# Designing a minibinder for a HIT family protein

The target is a HIT family protein from a Planctomycetota bacterium.

Target sequence: MPSLFSRILAGELPGAFVFRETRWCAFLDIHPSAPGHTLLVPRHEAAFLSELPPEVLAELGGYLARLTVCVKSVTGAPAVLVQVNDGREAGQIIPHAHVHVVPRFGGDRPAHHQAAKATSEDLAAMAQRLAATWSGG

Starting binder sequence: QLQPATLSIPDDFSREEAEILHDIVTMNFNAVQKNPKYSPEKKKINRERYAEFMRQYKRYMRKLDKEEAAAAGQ

Predicted starting complex, target first:
């Protein structure tokens, strides 16, 4: 079954598009965190960025760079938050890979989260595990 | 295209997905009803289609309520 985003991209559901191109589109979030909250969405339907074909992924950085400039210029925001919710536990609601581009103004930052400091031992152990998987994977 | 009658609710949508679909369809419906360029006849058809969507949506949300109750009873 096509995702809700695929239905928007196909014109079955309405969307407020910023652009529509061969492999990527951008349209506004209907529940924006701030005016100009934009979604960068691949036409290829996969739940995660890691599942996108290489030719789709190759375009991501260029579109993202252009879109952040566009959003700042139009909204006047001095900054943008770029966020991917990779999986339901990270806040992904629609199982279709997408990138949030959210304008940020002074005073919009969430309160600083006071997490305990990591120890050097814990950092080294975790880094070793990640590096081993990265190299052997 | 402003035709909510073509909008089905896939049977694998989560509650949150269905709620987003509902909000998109409702926003589109309200925009059509407020636009003076649409004829009274088109607006009437749009109201009928929206009513049908809302019946489907309520039925789907009741289905999800039953599934959640069954899971909670395990």
């Amino acid at each position: 079954m096509p995702s809700l985003f695929s239905r928007i991209l196909a014109g079955e559901l309405p969307g407020a598009f910023v652009f529509r191109e061969t492999r990527w589109c951008a349209f506004l979030d209907i529940h924006p965190s701030a005016p100009g909250h934009t979604l960068l969405v691949p036409r290829h339907e996969a739940a995660f960025l890691s599942e996108l074909p290489p030719e789709v992924l190759a375009e991501l950085g260029g579109y993202l760079a252009r879109l952040t400039v566009c959003v700042k210029s139009v909204t006047g925001a001095p900054a943008v938050l770029v966020q991917v919710n990779d999986g339901r536990e990270a806040g992904q609601i629609i199982p279709h890979a997408h990138v949030h581009v959210v304008p940020r103004f002074g005073g919009d930052r969430p309160a600083h989260h006071q997490a305990a400091k990591a120890t050097s031992e814990d950092l080294a152990a975790m880094a070793q595990r990640l590096a081993a998987t990265w190299s052997g994977g | 295209q402003l035709q909510p009658a073509t909008l089905s609710i896939p049977d694998d949508f989560s509650r949150e997905e269905a709620e987003i679909l509902h909000d998109i369809v409702t926003m589109n419906f309200n925009a059509v009803q407020k636009n003076p360029k649409y004829s009274p006849e088109k607006k009437k058809i749009n109201r009928e289609r929206y009513a049908e969507f809302m019946r489907q949506y309520k039925r789907y949300m009741r289905k999800l309520d039953k599934e959640e109750a069954a899971a909670a009873g395990q």

All structures and binding outcomes here come from computation, and none has been measured.

## The binder's first helix and the loop before it

Together, E17N and D23N are predicted to make binding far weaker than in the starting design, which serves as the current lead. In its first helix, Glu17 rests against target Pro95, while Asp23 touches and hydrogen-bonds to target His31. Both replacements remove a negative charge, and one also shortens the side chain. The variant has no reliable bound pose, so its contacts are unknown.

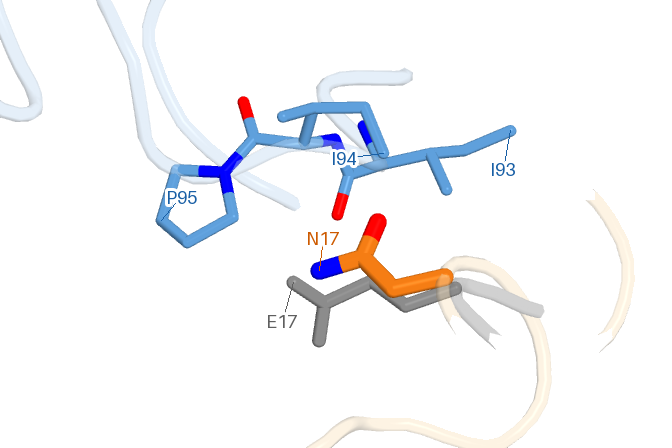
E17N is overlaid on the earlier pose near target Ile93, Ile94 and Pro95, with the old side chain gray, the new one orange and target residues blue. Only one of the repeated predictions is pictured each time, with dashes for its possible hydrogen bonds; the text follows the consensus of the predictions, so the two can differ.

In simulations of the complex, the S8Q, E17P variant binds much less favorably than the current lead. Ser8, in the binder's N-terminal loop, only grazes target Arg7. Proline at 17 lacks a backbone amide hydrogen and may distort the helix facing target Pro95, though no dependable pose is available to confirm this.

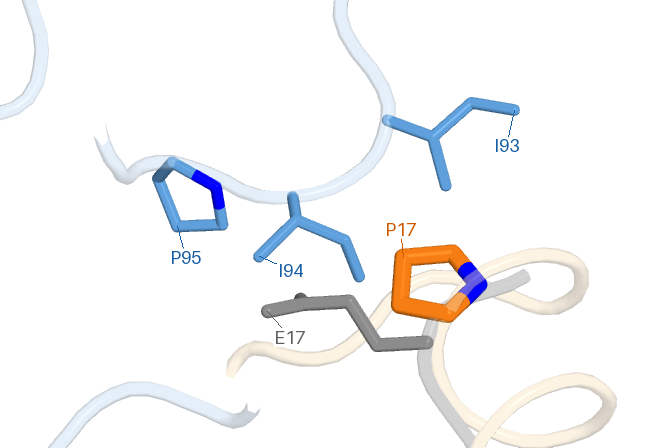
E17P is shown with target Ile93, Ile94 and Pro95.

With S8W, F13I and E17I, predicted affinity drops sharply. Binder Phe13 lies against target Leu4, and isoleucine keeps its hydrophobic character without the broad ring. Position 8 meanwhile gains bulk and position 17 loses its charge. The variant cannot be placed with confidence, and the three effects cannot be separated.

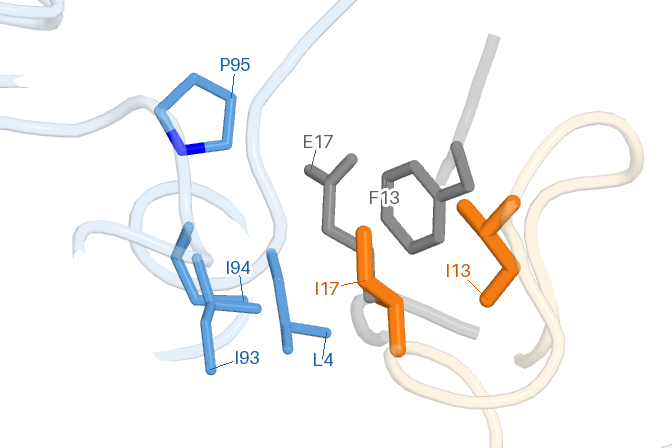
E17I and F13I are shown with target Leu4, Ile93, Ile94 and Pro95.

L7D and E17D are expected to weaken binding greatly. Binder Leu7, which brushes target Arg7, becomes a small acid, and Glu17 keeps its charge but loses a methylene group. No clear pose emerges. Reach may matter at 17, or the loop may need a nonpolar residue at 7.

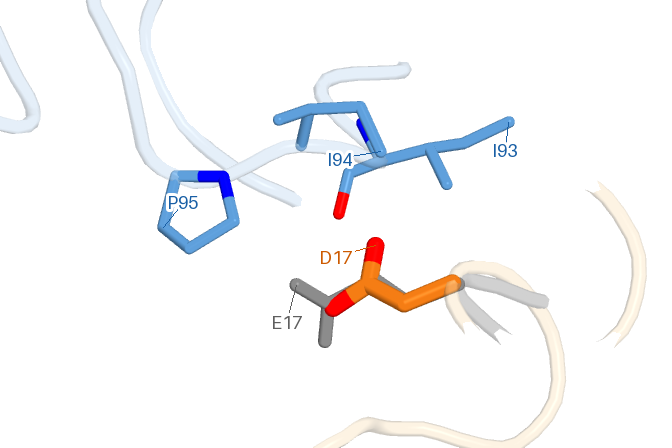
E17D is overlaid on the earlier pose beside target Ile93, Ile94 and Pro95.

When modelled with the target, the L7A, P10M, E17R variant falls far behind the current lead. Binder Pro10 sits against target Met1, and methionine would free a backbone that proline restrains. The other replacements trim Leu7 and reverse the charge beside target Pro95. Any of these could underlie the lack of a settled pose.

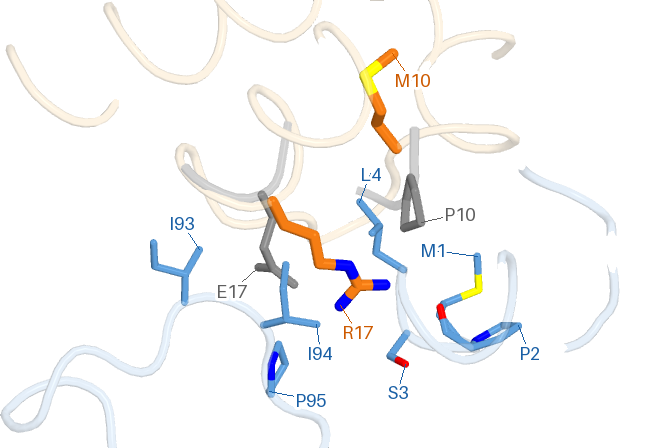
E17R and P10M are overlaid on the earlier pose with target Met1 to Leu4 and Ile93 to Pro95.

## The middle of the first helix

For I20V, L21V and D23L, computed affinity is far lower. Binder Ile20 contacts target Leu4 and Ile94, and binder Leu21 contacts target Leu13. Valine offers less nonpolar surface at both places, while leucine at 23 has no side-chain partner for a hydrogen bond to target His31. These are plausible costs, but the variant's position on the target is uncertain.

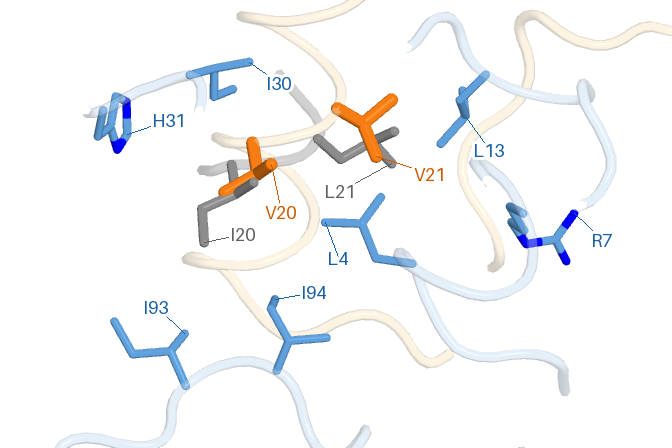
I20V and L21V are shown with target residues including Leu4, Leu13 and Ile94.

F13V with D23N is predicted to make binding much weaker. Binder Asn23 preserves both the hydrogen bond and the packing with target His31, whereas Val13 loses the hold that phenylalanine has on target Leu4. This points toward the missing ring, although the lost charge at 23 may also count.

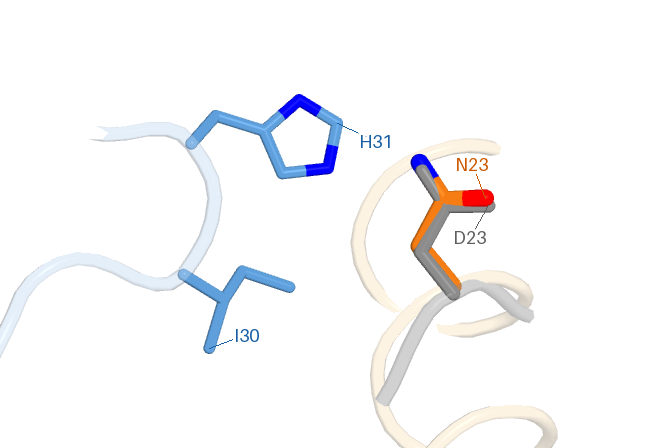
D23N is shown with target Ile30 and His31.

In simulations, the L7I, E17D, I20V variant binds far less favorably than the current lead and finds no convincing pose. Each replacement is conservative, yet two shorten side chains that meet target Leu4, Ile94 and Pro95, and the third shifts a branch point near target Arg7. Matching chemical class is apparently not enough here.

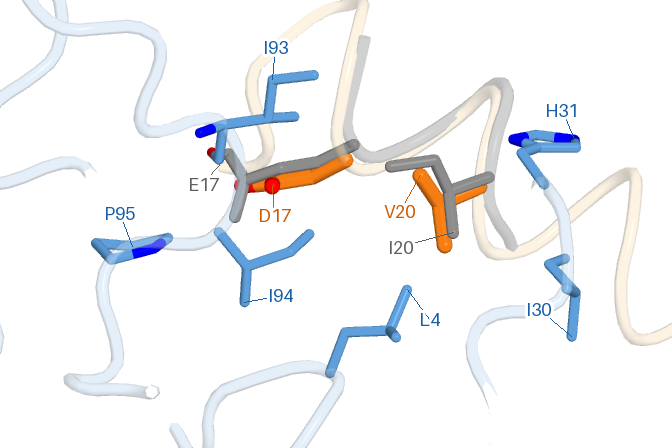
I20V and E17D are overlaid on the earlier pose with target residues including Leu4, Ile94 and Pro95.

D23E and M27F send predicted affinity steeply down. Glutamate lengthens the side chain that hydrogen-bonds to target His31, and phenylalanine puts a rigid ring where flexible Met27 meets target Ile30. Crowding is a possible cause, though the pose is too uncertain to show it. The starting design remains the current lead.

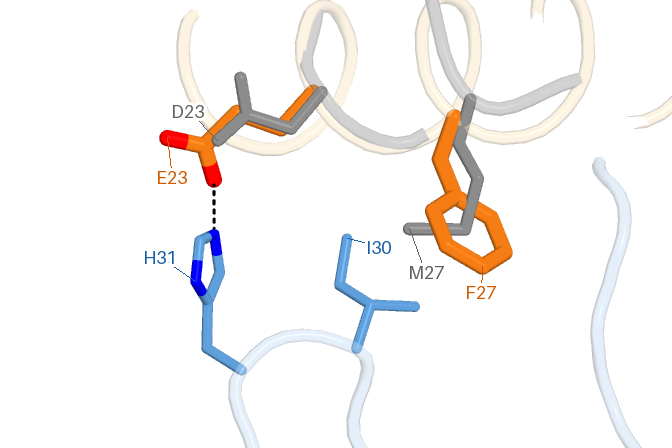
D23E and M27F are shown with target Ile30 and His31.

## The N-terminal loop

Q3F and F13Y are expected to make binding far stronger. Binder Gln3 has no lasting contact, but Phe3 lies against target Pro14, a favorable pairing of rings. Tyr13 keeps the packing on target Leu4 and, now bearing a hydroxyl, adds hydrogen bonds to that residue's backbone and to target Arg7.

Elsewhere in the loop, Gln1 gains a hydrogen bond to the backbone of target Gly11, and Leu7 settles against target Glu12. The two replacements may anchor the loop together, and their shares of the gain are unknown. Both are carried forward in the new current lead.

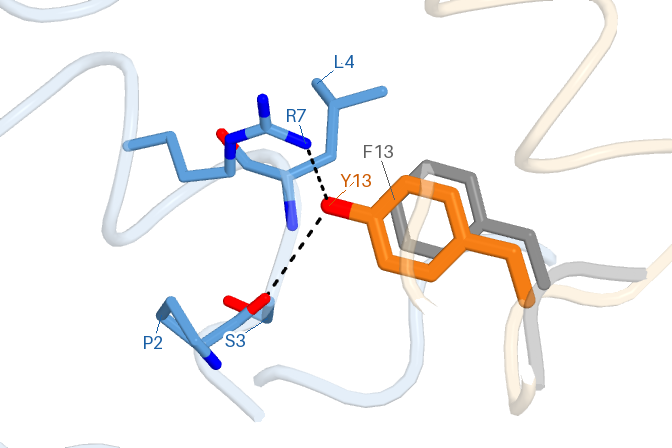
F13Y is shown with target Pro2, Ser3, Leu4 and Arg7.

In the modelled complex, the L7N, Y13L, S14W variant binds much less favorably than the current lead. Binder Trp14 reaches target Arg88 and Ile93, where serine only skims Ile93, and binder Glu16 also gains contact with Ile93. However, Leu13 in the binder keeps none of tyrosine's interactions, and Asn7 gives up leucine's packing on target Glu12 and Leu13. Binder Phe3, Ser8 and Ile24 lose contacts too. The added packing seems unable to repay the loosening of the loop.

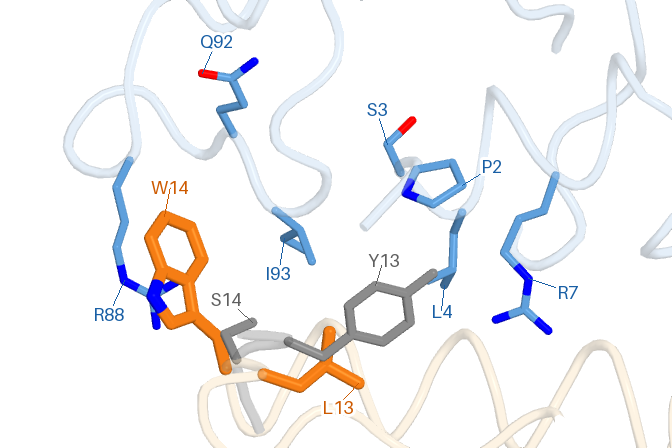
Y13L and S14W are shown with target residues including Leu4, Arg7, Arg88 and Ile93.

## The loop and both helices

With P4K, R55K and K58D, predicted affinity rises. Position 4 is in the binder's loop and the other two are in its second helix. None touches the target steadily before or after, so the contacts do not explain the gain. All three replacements join the current lead.

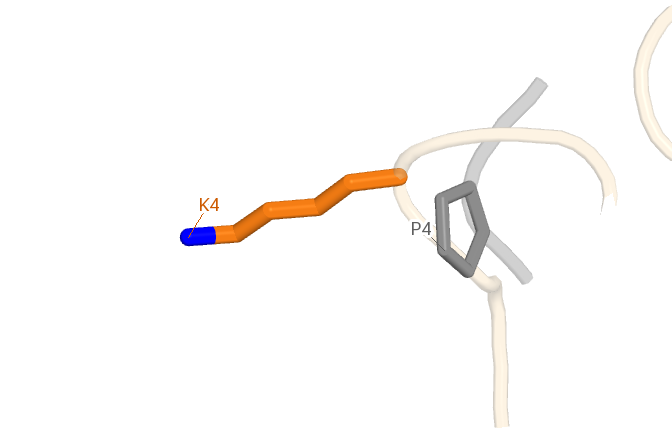
P4K is shown with no target residue close enough to draw.

Q1K, E17R and N28K are predicted to weaken binding severely. In the current lead, Gln1 hydrogen-bonds to the backbone of target Gly11, and both Gln1 and Asn28 touch target Pro14. Binder Glu17 now lies against target Leu4 and Ile94 and hydrogen-bonds to the Leu4 backbone. Arginine's side chain could not accept such a bond, and three new positive charges may suit this largely nonpolar surface poorly. No trustworthy pose results.

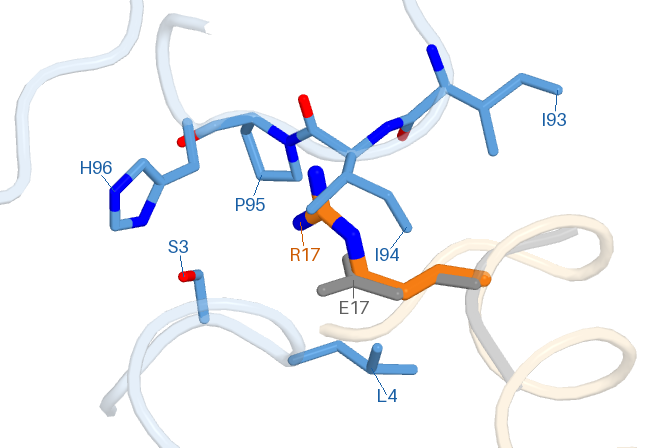
E17R is overlaid on the earlier pose with target residues including Leu4, Ile94 and Pro95.

In simulations, the K4Y, A70E variant binds far less favorably than the current lead. Neither the loop position nor the one in the second helix makes a steady target contact, with either side chain. Even so, binder Gln1 and Phe3 lose target Pro14, and Leu7 loses target Glu12. Tyr4 may reshape the neighboring loop, but an effect of Glu70 cannot be excluded.

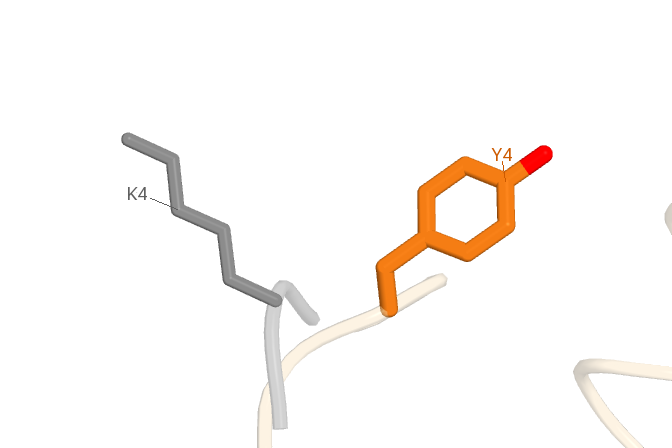
K4Y is shown, with the target too distant for any residue to be drawn.

## Contacts around target Leu4, Arg7 and His31

E17A, L21E and I24M lower computed affinity by a wide margin. Binder Ala17 loses the hydrogen bond to the target Leu4 backbone and scarcely reaches the surface. Glu21 forms a salt bridge with target Arg7 and still meets target Leu13, but no longer packs against Leu4. Met24 keeps target Leu4 and Ile30 and gains Ile8, while losing Leu13 and Pro14. Binder Gln1 and Leu7 also shed contacts, so the salt bridge appears too little to offset the disrupted packing.

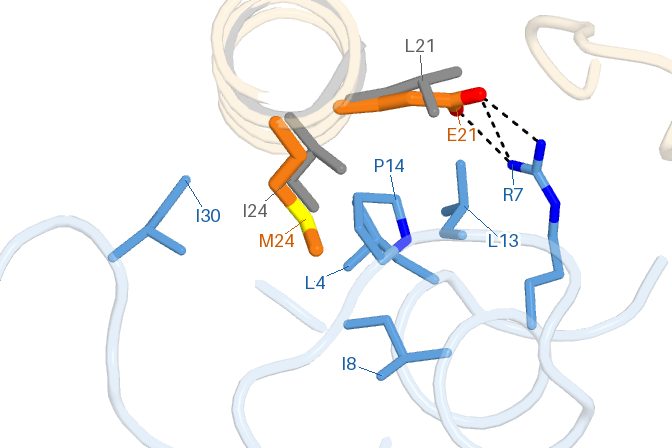
I24M and L21E are shown with target Leu4, Arg7, Ile8, Leu13, Pro14 and Ile30.

F3V and S8Y are expected to make binding weaker. Binder Tyr8 retains serine's backbone hydrogen bond to target Arg7 and adds packing there, and Asp23 gains packing on target His31. Val3, however, loses the contact with target Pro14, presumably for lack of reach. Binder Leu7 also parts from target Glu12, and Glu17 from target Leu4. The result is consistent with a useful ring at 3, without isolating it.

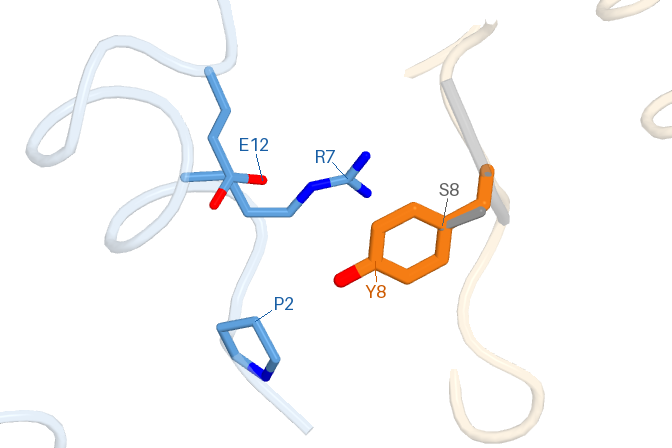
S8Y is shown with target Pro2, Arg7 and Glu12.

Modelled with the target, the E17W, D23L variant binds much less favorably than the current lead and has no well-defined pose. Both acids become hydrophobic residues, removing the carboxylates available to hydrogen-bond with the target Leu4 backbone and His31. Tryptophan may also be too large for the space beside target Ile94.

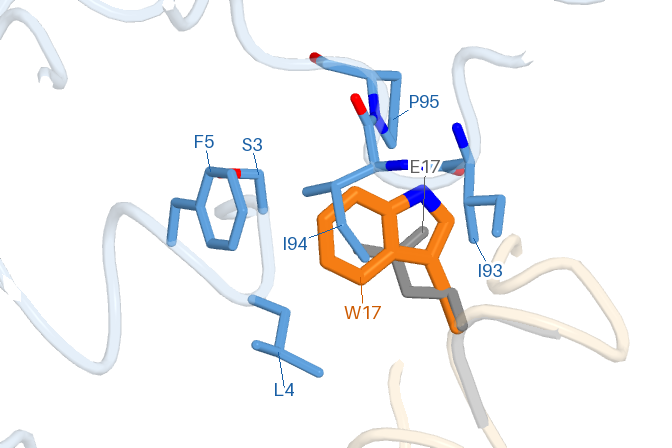
E17W is overlaid on the earlier pose with target residues including Leu4, Phe5, Ile94 and Pro95.

## The complete interface

The best design overall carries Q3F, P4K, F13Y, R55K and K58D. It has a confidently modelled interface and is predicted to bind far more strongly than the starting design.

Final binder sequence: QLFKATLSIPDDYSREEAEILHDIVTMNFNAVQKNPKYSPEKKKINRERYAEFMKQYDRYMRKLDKEEAAAAGQ

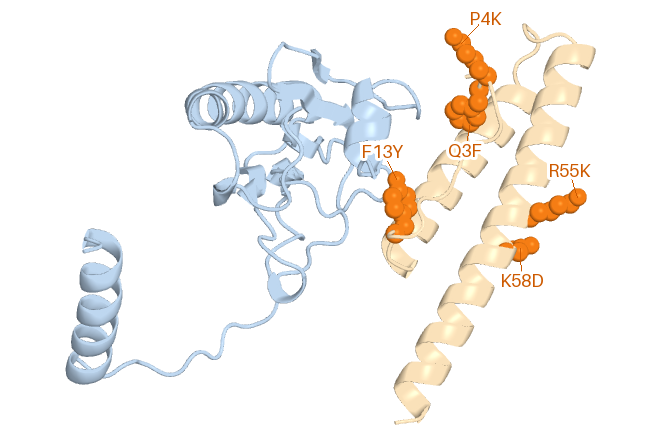
The whole final complex shows the target in pale blue, the binder in pale orange and the side chains that differ from the start as orange spheres.

The predictions favor a nonpolar face on the binder's first helix. Ile20, Leu21, Ile24 and Met27 together cover target Leu4, Leu13, Pro14, Ile30 and Ile94, with binder Asn28 also meeting Pro14. Two acids supply hydrogen bonds, Glu17 to the target Leu4 backbone and Asp23 to target His31. Every variant that alters either acid fares far worse, though always with other replacements present.

In the binder's loop, the predictions favor an aromatic ring at 3 against target Pro14 and leucine at 7 against target Glu12 and Leu13. They also favor tyrosine at 13, which both packs against target Leu4 and hydrogen-bonds to target Arg7 and the backbone of Pro2 and Leu4. Binder Gln1 and the Ser8 backbone add hydrogen bonds, while Pro10 and Asp12 rest on target Met1. Lys4, Lys55 and Asp58 are favored as a set, for reasons the contacts leave open.

The predictions argue against aliphatic residues at 13, against shrinking the helix's nonpolar side chains or replacing its two interface acids, and against trading the loop's contacts for a new contact elsewhere.